# Reshaping a nanobody against a fungal RRM protein

The target is an RRM domain-containing protein from Basidiomycota.

Target sequence: MPDKYQPPNKILFIQNLPENAGKDALEVLFKQYPNLVEVRTIPGRSNTTFVEYVDATSSGVAKDALHNYKFDGKHKIKVTFAKQ

Starting nanobody, numbered sequentially along the chain: QVQLVESGGGSVQAGGSLRLSCAASGQGRPIFNYGWFRQAPGKEREGVAALNLVTRSTYYADSVKGRFTVSLDNAKNTVYLQMNSLKPEDTALYYCAAGRDFNVELLSLEDVDYWGQGTQVTVSA

The two are predicted to dock like this:
Amino acid sequence: MPDKYQPPNKILFIQNLPENAGKDALEVLFKQYPNLVEVRTIPGRSNTTFVEYVDATSSGVAKDALHNYKFDGKHKIKVTFAKQ
Amino acid sequence: QVQLVESGGGSVQAGGSLRLSCAASGQGRPIFNYGWFRQAPGKEREGVAALNLVTRSTYYADSVKGRFTVSLDNAKNTVYLQMNSLKPEDTALYYCAAGRDFNVELLSLEDVDYWGQGTQVTVSA
Repeated sequence: MPDKYQPPNKILFIQNLPENAGKDALEVLFKQYPNLVEVRTIPGRSNTTFVEYVDATSSGVAKDALHNYKFDGKHKIKVTFAKQ
Repeated sequence: QVQLVESGGGSVQAGGSLRLSCAASGQGRPIFNYGWFRQAPGKEREGVAALNLVTRSTYYADSVKGRFTVSLDNAKNTVYLQMNSLKPEDTALYYCAAGRDFNVELLSLEDVDYWGQGTQVTVSA
């Protein structure tokens, strides 16, 4: 389900990434917001990634800043709280 | 607020090389694109090179293709412009640019969110 709401979580789920988005580029993007812990890429799924911050407040700042940004005039990145 | 601080400018003879650096710091609007622009005396500011952070694509003005390379160092949060085979026509004030929406394919000045102060490059014959 494209979940309309997930409760705050220190871990974000990132979708709609271009296929050649690498871990290093995502780290630079997400470290623009404080308290980044880790970017965890998913083997075999280049268009999605998990991103962890120290706490849900920190991840929420990044989510609010980056969700639905149109990075190439066409595709929007989707940034949601991870389930759980 | 995002701050961009350029360094690495200077004087060189034609055929020489320089590497410009642009260190980004602070918090502000998200940055998806970095670019280098230049302005020669009496001319309009023009795009030189750009990089999209998400797609990793790079773009260059025709006048610098094959001589200039834009790159990013994640560990230092620093964007570089390696300038090789410099010509007197490359003499200009070089500016680092960053933004969310600026069009890197067109090397457009529109929608640049942050500019650096500029670093002078002078290439003598």

Every structure and outcome here is a computational prediction, and none comes from a laboratory measurement.

## Pro30Ser, Phe32His, Leu53Arg and Thr55Leu

In CDR1, Pro30 touches the target's Leu66, and Phe32 its Leu29, Leu66, Tyr69 and Phe71. In CDR2, Leu53 meets target Val28 and Leu29, and Thr55 meets Phe71. What does a more polar set do here?

The variant scores far below the starting design, our initial baseline, and has no reliable pose. Polar groups probably suit this greasy patch poorly.

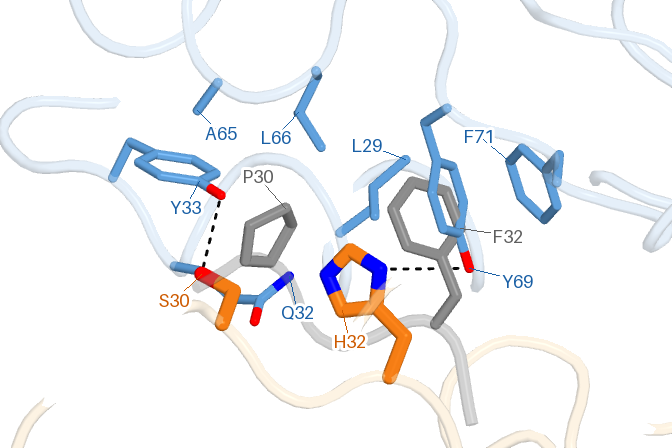
Phe32His and Pro30Ser near target Leu29, Leu66 and Tyr69, with old side chains gray, new ones orange and target residues blue. Here and below, any dashes link polar atoms that lie close in one sampled model; some don't hold up in repeat predictions, and the text doesn't count them.

## Ile31Lys, Phe32Trp, Asn52Phe and Leu53Phe

Ile31's backbone hydrogen-bonds to target Gln32, and Asn52 bonds to the backbone of target Phe71. Phe32 and Leu53 share the target's Leu29. How do larger side chains fare?

They score far below the baseline, with no convincing placement. Crowding or the loss of Asn52's polar group could be responsible.

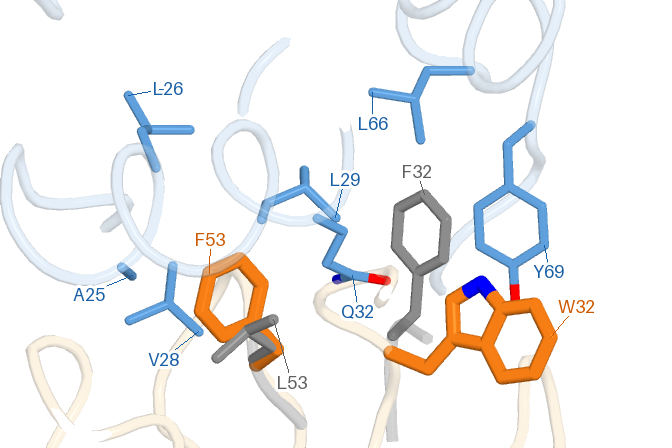
Phe32Trp and Leu53Phe overlaid on the earlier pose, near target Val28, Leu29 and Tyr69.

## Gly28Pro and Arg56Lys

CDR1's Gly28 grazes target Tyr33, while CDR2's Arg56 brushes target Asn20, Gly22, Asp24 and Ala25. What happens when these light contacts change?

The score falls below the baseline, and the pose becomes uncertain. Lysine keeps the charge, so proline's backbone restriction may matter more, though the contacts cannot say.

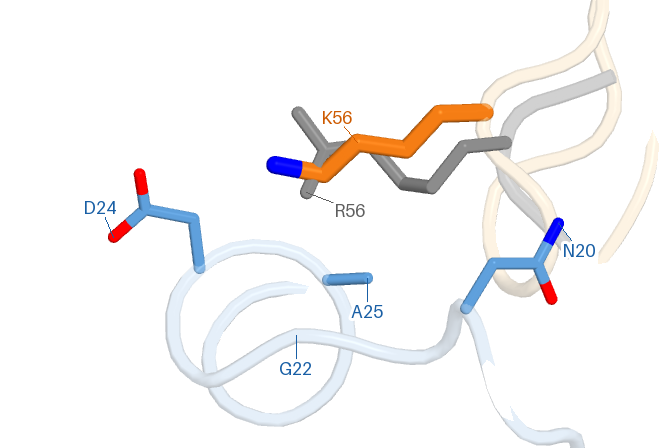
Arg56Lys beside target Asn20, Asp24 and Ala25.

## Thr55Leu and Arg100Ile

Thr55 rests on target Phe71. Arg100, in CDR3, lies against target Tyr69 and bonds to it through its backbone. Do hydrophobic replacements suit these aromatic neighbors?

This pair scores far below the baseline and finds no dependable pose. Greasiness alone seems insufficient, perhaps because the shapes fit badly.

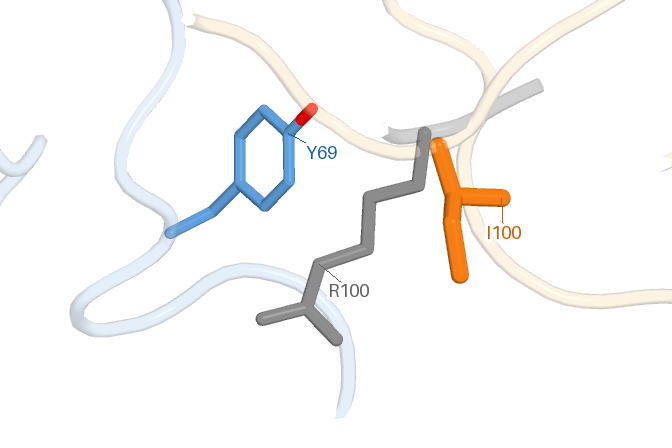
Arg100Ile overlaid on the earlier pose beside target Tyr69.

## Val54Ala, Thr55Leu, Arg56Val and Asp101Trp

CDR2's Val54 touches target Pro18 and, like Thr55, Phe71. Arg56 has only glancing contacts, and CDR3's Asp101 skims target Tyr69 and Lys70. What comes of remodelling both loops?

Far below the baseline is where it scores, without a trustworthy pose. Thr55Leu has now appeared in three poor variants, but never alone.

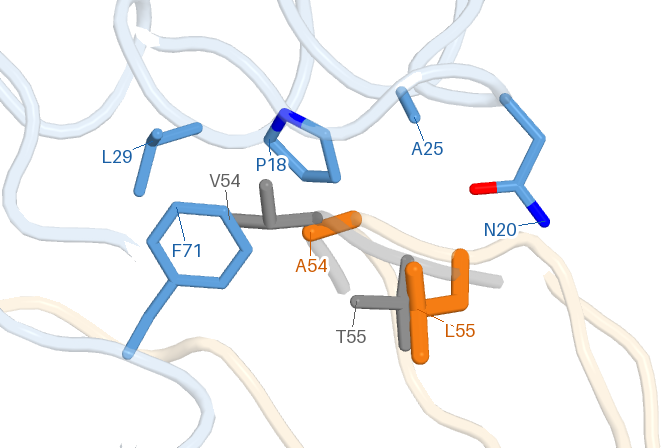
Val54Ala and Thr55Leu near target Pro18, Ala25 and Phe71.

## Gln27Phe, Ile31Gln, Val54Ala and Arg56Tyr

Gln27, in CDR1, leans on target Pro34, and Ile31 bonds to target Gln32. Val54 meets target Pro18 and Phe71, with Arg56 at the rim. How does this mixture compare?

It scores far below the baseline. With no settled pose, no contacts are available to explain why.

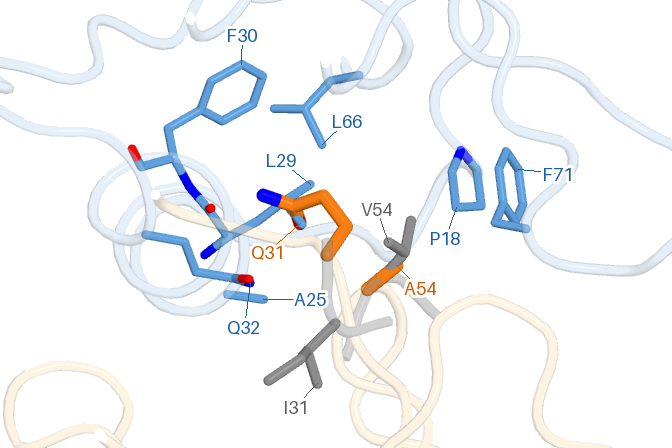
Val54Ala and Ile31Gln overlaid on the earlier pose, near target Pro18, Gln32 and Phe71.

## Gln27Tyr and Asp101Ile

Gln27 touches only the target's Pro34, and Asp101 hardly reaches its Tyr69 and Lys70. What do an aromatic ring and a branched hydrocarbon do at these edges?

The variant scores above the baseline and replaces it, so both changes carry forward. Tyr27 covers target Tyr33 as well as Pro34, and Ile101 settles against target Gly73. Either may help by burying more surface.

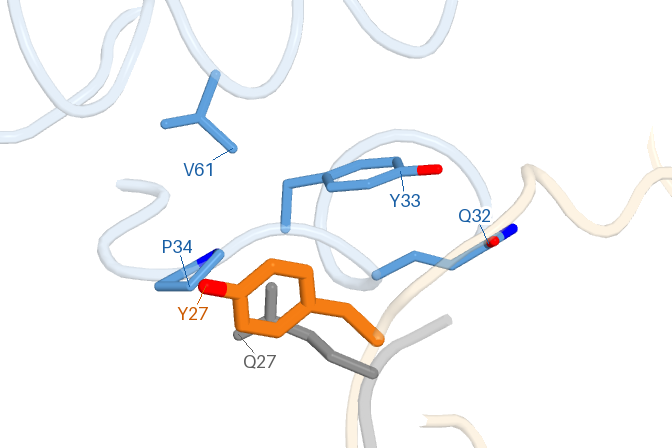
Gln27Tyr beside target Tyr33, Pro34 and Val61.

## Ile31Val, Phe32Ala, Val54Ala and Arg100Pro

Ile31 holds its backbone bond to target Gln32. Phe32 covers target Leu29, Tyr69 and Phe71, Val54 meets Pro18 and Phe71, and Arg100 lies on Tyr69. What if all four shrink?

The result scores far above the baseline and takes over, with all four changes kept. The pose shifts: Val31 retains its bond, Ala32 has no lasting contact, Ala54 touches target Ala25, and Pro100's backbone bonds to target Tyr69.

In CDR3, Ile101 gains target Asp72, while Phe102 reaches target Val28 and forms a backbone-to-backbone hydrogen bond with Phe71. Removing bulk plausibly lets this loop move in, though no single change can claim the credit.

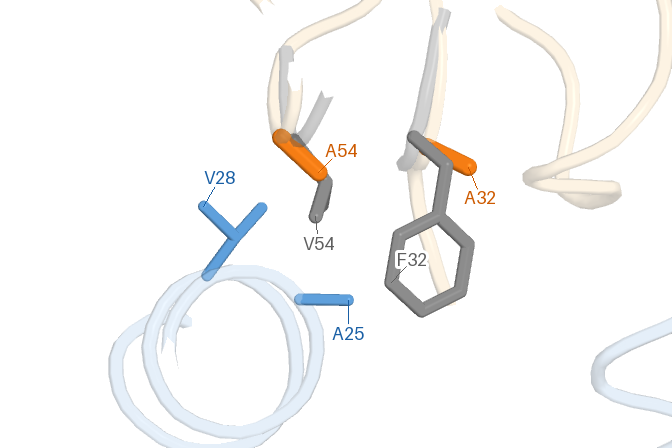
Val54Ala and Phe32Ala near target Ala25 and Val28, with the old binder overlaid on the new pose.

## Tyr27Gln, Pro30Arg, Ala54Val and Asn103Ile

Tyr27 now spans target Tyr33, Pro34 and Val61, and Pro30 nestles among target Leu29, Leu66 and Tyr69. Ala54 touches target Ala25, and CDR3's Asn103 touches Asp72. How does the new arrangement respond?

It scores far below the baseline and loses any clear pose. A long, charged arginine in proline's hydrophobic niche is one likely cause.

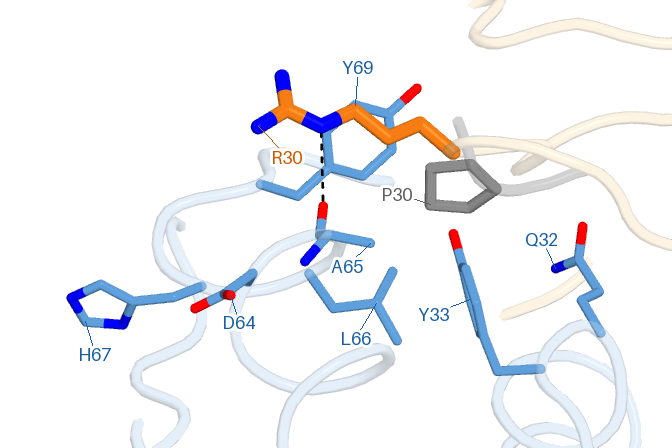
Pro30Arg near target Tyr33, Leu66 and Tyr69.

## Thr55Gly and Leu109Pro

Neither Thr55 in CDR2 nor Leu109 in CDR3 keeps a regular contact with the target. Does changing them matter?

The variant scores below the baseline. Neither replacement touches the target consistently, yet Ile101 loses target Asp72. Glycine and proline both alter backbone flexibility, so the effect may travel through loop shape.

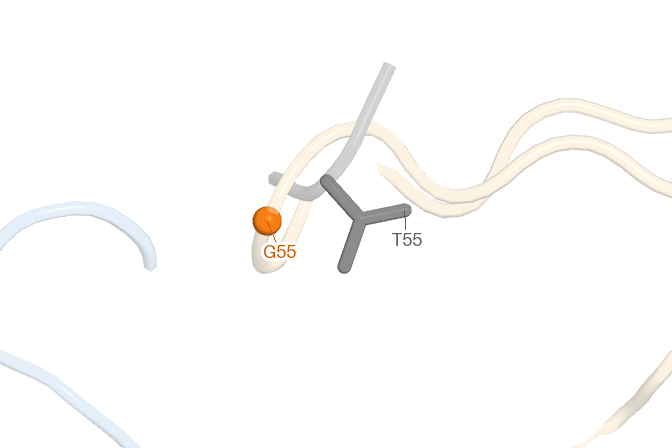
Thr55Gly, with no target residue close enough to draw.

## Tyr27Gln, Val31Thr, Leu53Ile and Phe102Leu

Tyr27 covers the target's Pro34 patch, Val31 bonds to target Gln32, and Leu53 meets target Val28. Phe102 contacts target Ala25, Val28 and Phe71. What follows when two rings go and two side chains change subtly?

The score drops far below the baseline, with no credible pose. Giving up two broad aromatic contacts at once is a reasonable explanation.

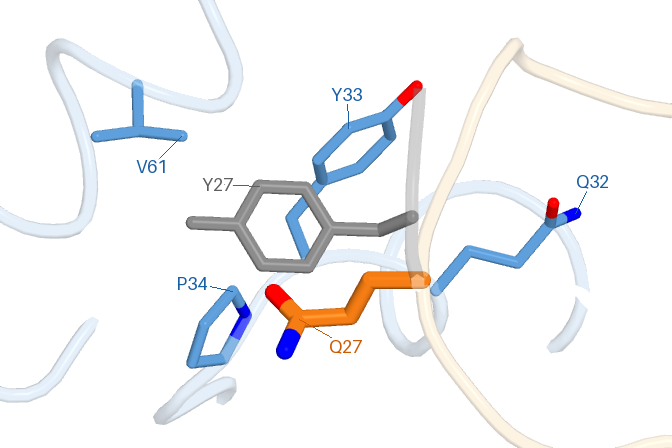
Tyr27Gln beside target Tyr33, Pro34 and Val61.

## Asn103Ser and Leu109Pro

Asn103 rests against target Asp72, while Leu109 has no stable partner. How does this CDR3 pair fare?

It scores about level with the baseline, which stays. Ser103 only grazes target Asp72, suggesting that contact matters little. Pro109 remains out of contact and seems tolerated, making Thr55Gly the likelier cause of the earlier decline.

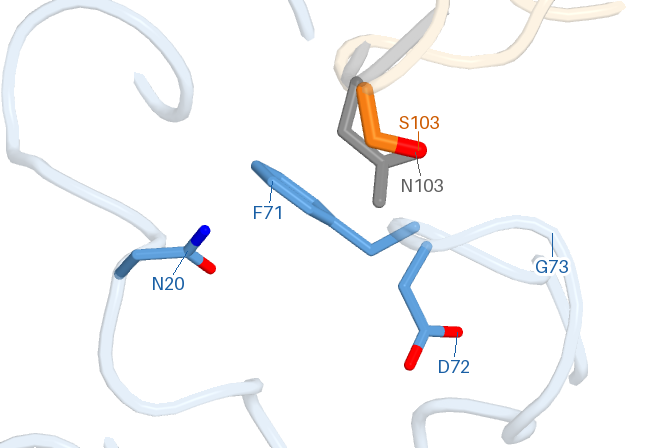
Asn103Ser near target Asp72 and Gly73.

## Val31Glu and Pro100Tyr

Val31 and Pro100 hydrogen-bond through their backbones to target Gln32 and Tyr69, respectively. Does side-chain identity count at such positions?

Apparently so: the pair scores far below the baseline and cannot be placed reliably. Added charge or bulk may keep the backbones from their partners.

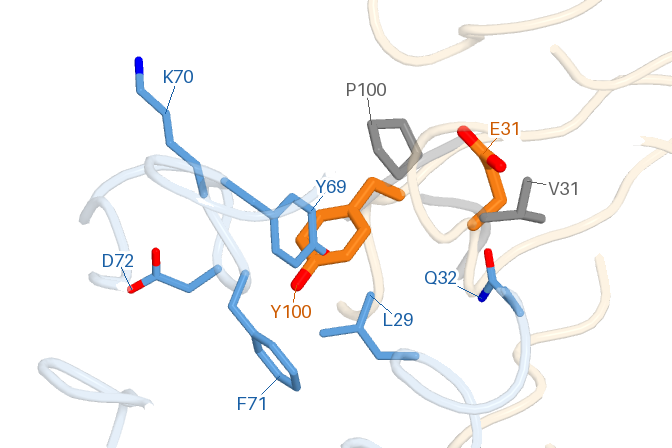
Pro100Tyr and Val31Glu overlaid on the earlier pose, near target Gln32 and Tyr69.

## Val31Leu and Leu53Arg

Val31 bonds to target Gln32, and Leu53 sits on target Val28, in the same helix. What do longer side chains do there?

They score far below the baseline, leaving the pose unresolved. Arginine probably matches valine's nonpolar surface badly, although Leu31 may contribute.

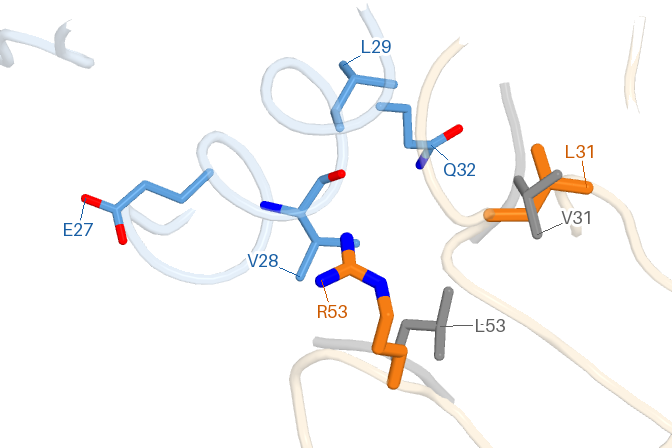
Val31Leu and Leu53Arg overlaid on the earlier pose, near target Val28 and Gln32.

## Pro30Thr and Ala54Val

Pro30 contacts target Leu29, Leu66 and Tyr69, and Ala54 contacts target Ala25. How do two small branched residues compare?

The variant scores far below the baseline, and the pose moves. Thr30 gains hydrogen bonds to target Tyr33 and Tyr69 but gives up Leu29. Val54 returns to target Pro18 and Phe71, and Asn52 again bonds to Phe71.

Meanwhile, Tyr27 loses target Val61, Gly28 its backbone bond to Tyr33, and Phe102 its contact with Ala25. The binder seems to slide toward its earlier arrangement, and the new bonds do not compensate.

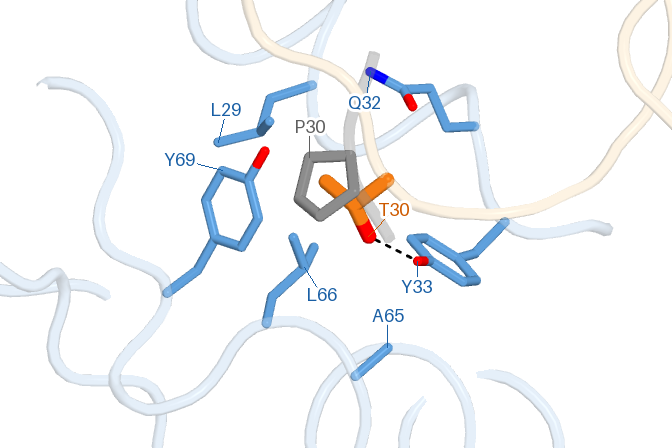
Pro30Thr among target Leu29, Tyr33, Leu66 and Tyr69.

## Ala54Val and Pro100Arg

Ala54 touches target Ala25, and Pro100 bonds to target Tyr69. What does restoring both original residues do?

It scores far below the baseline. Val54 meets target Phe71, while Arg100 only skims Tyr69. Ile101 loses target Gly73, and Phe102 loses Ala25 and Val28. Valine may compete for Phe102's space, or CDR3 may need proline's rigidity.

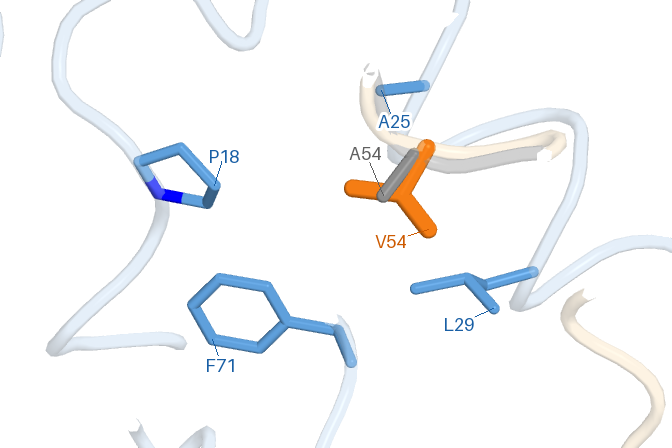
Ala54Val near target Ala25 and Phe71, with the old binder overlaid on the new pose.

## Val31Gln and Phe102Leu

Val31 bonds to target Gln32. Phe102 touches target Ala25 and Val28, and both contacts and bonds to Phe71. What results from glutamine and leucine here?

The pair scores far below the baseline, in a shifted pose. Gln31 keeps its bond, but Leu102 merely brushes target Gly73. Ile101 loses target Asp72 and Gly73, and Pro30 loses Leu29, although framework Asn74 gains a bond to target Lys31. The ring probably helps anchor CDR3.

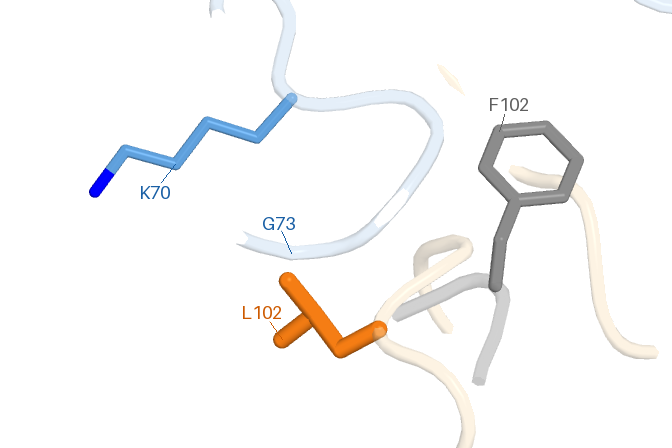
Phe102Leu near target Lys70 and Gly73, with the old binder overlaid on the new pose.

## Tyr27Phe, Ile101Ser, Phe102Leu and Asn103Asp

Tyr27 covers target Tyr33, Pro34 and Val61. In CDR3, Ile101 touches target Asp72 and Gly73, Phe102 spans Ala25, Val28 and Phe71, and Asn103 meets Asp72. How does this combination score?

It comes in below the baseline. Phe27 keeps all three partners, so the hydroxyl looks unnecessary for those contacts. Ser101 and Asp103 only graze the target, Leu102 retains just target Phe71, and Pro30 loses target Leu29.

Thinner CDR3 packing likely explains the decline. It is milder than in the other Phe102Leu variants, so their accompanying changes probably matter too.

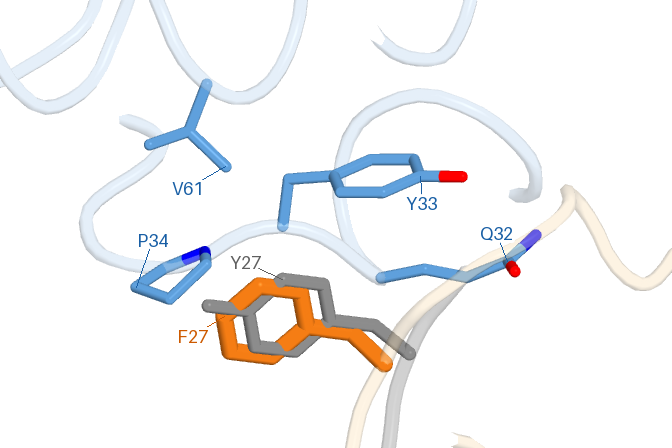
Tyr27Phe beside target Tyr33, Pro34 and Val61.

## What the predictions favor

The best design combines Gln27Tyr, Ile31Val, Phe32Ala, Val54Ala, Arg100Pro and Asp101Ile. It scores far above the start, with a confidently predicted interface.

Final sequence: QVQLVESGGGSVQAGGSLRLSCAASGYGRPVANYGWFRQAPGKEREGVAALNLATRSTYYADSVKGRFTVSLDNAKNTVYLQMNSLKPEDTALYYCAAGPIFNVELLSLEDVDYWGQGTQVTVSA

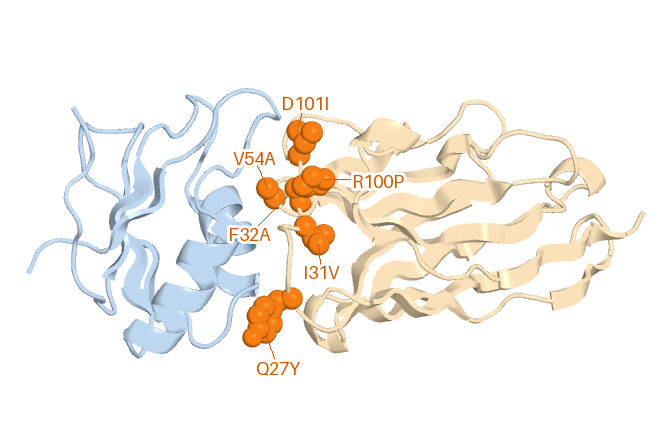
The final complex, with the target pale blue, the binder pale orange and side chains that differ from the start as orange spheres.

The predictions favor nonpolar packing supported by backbone hydrogen bonds. In CDR1, that means a ring at 27 over target Tyr33, Pro34 and Val61, and Pro30 among target Leu29, Leu66 and Tyr69. Gly28 and compact Val31 supply backbone bonds to target Tyr33 and Gln32.

In CDR3, they favor Pro100 bonded to target Tyr69, hydrophobic Ile101 against target Asp72 and Gly73, and aromatic Phe102 across target Ala25, Val28 and Phe71. Alanines at 32 and 54 appear to leave room for this arrangement, while Leu53 covers target Val28. Positions 103 and 109 look more forgiving.

Because the changes always come in groups, single-position lessons remain inferences. The predictions argue against charge at 30 or 53, longer side chains at 31, glycine at 55, added bulk at 54 or 100, and removing the rings at 27 and 102.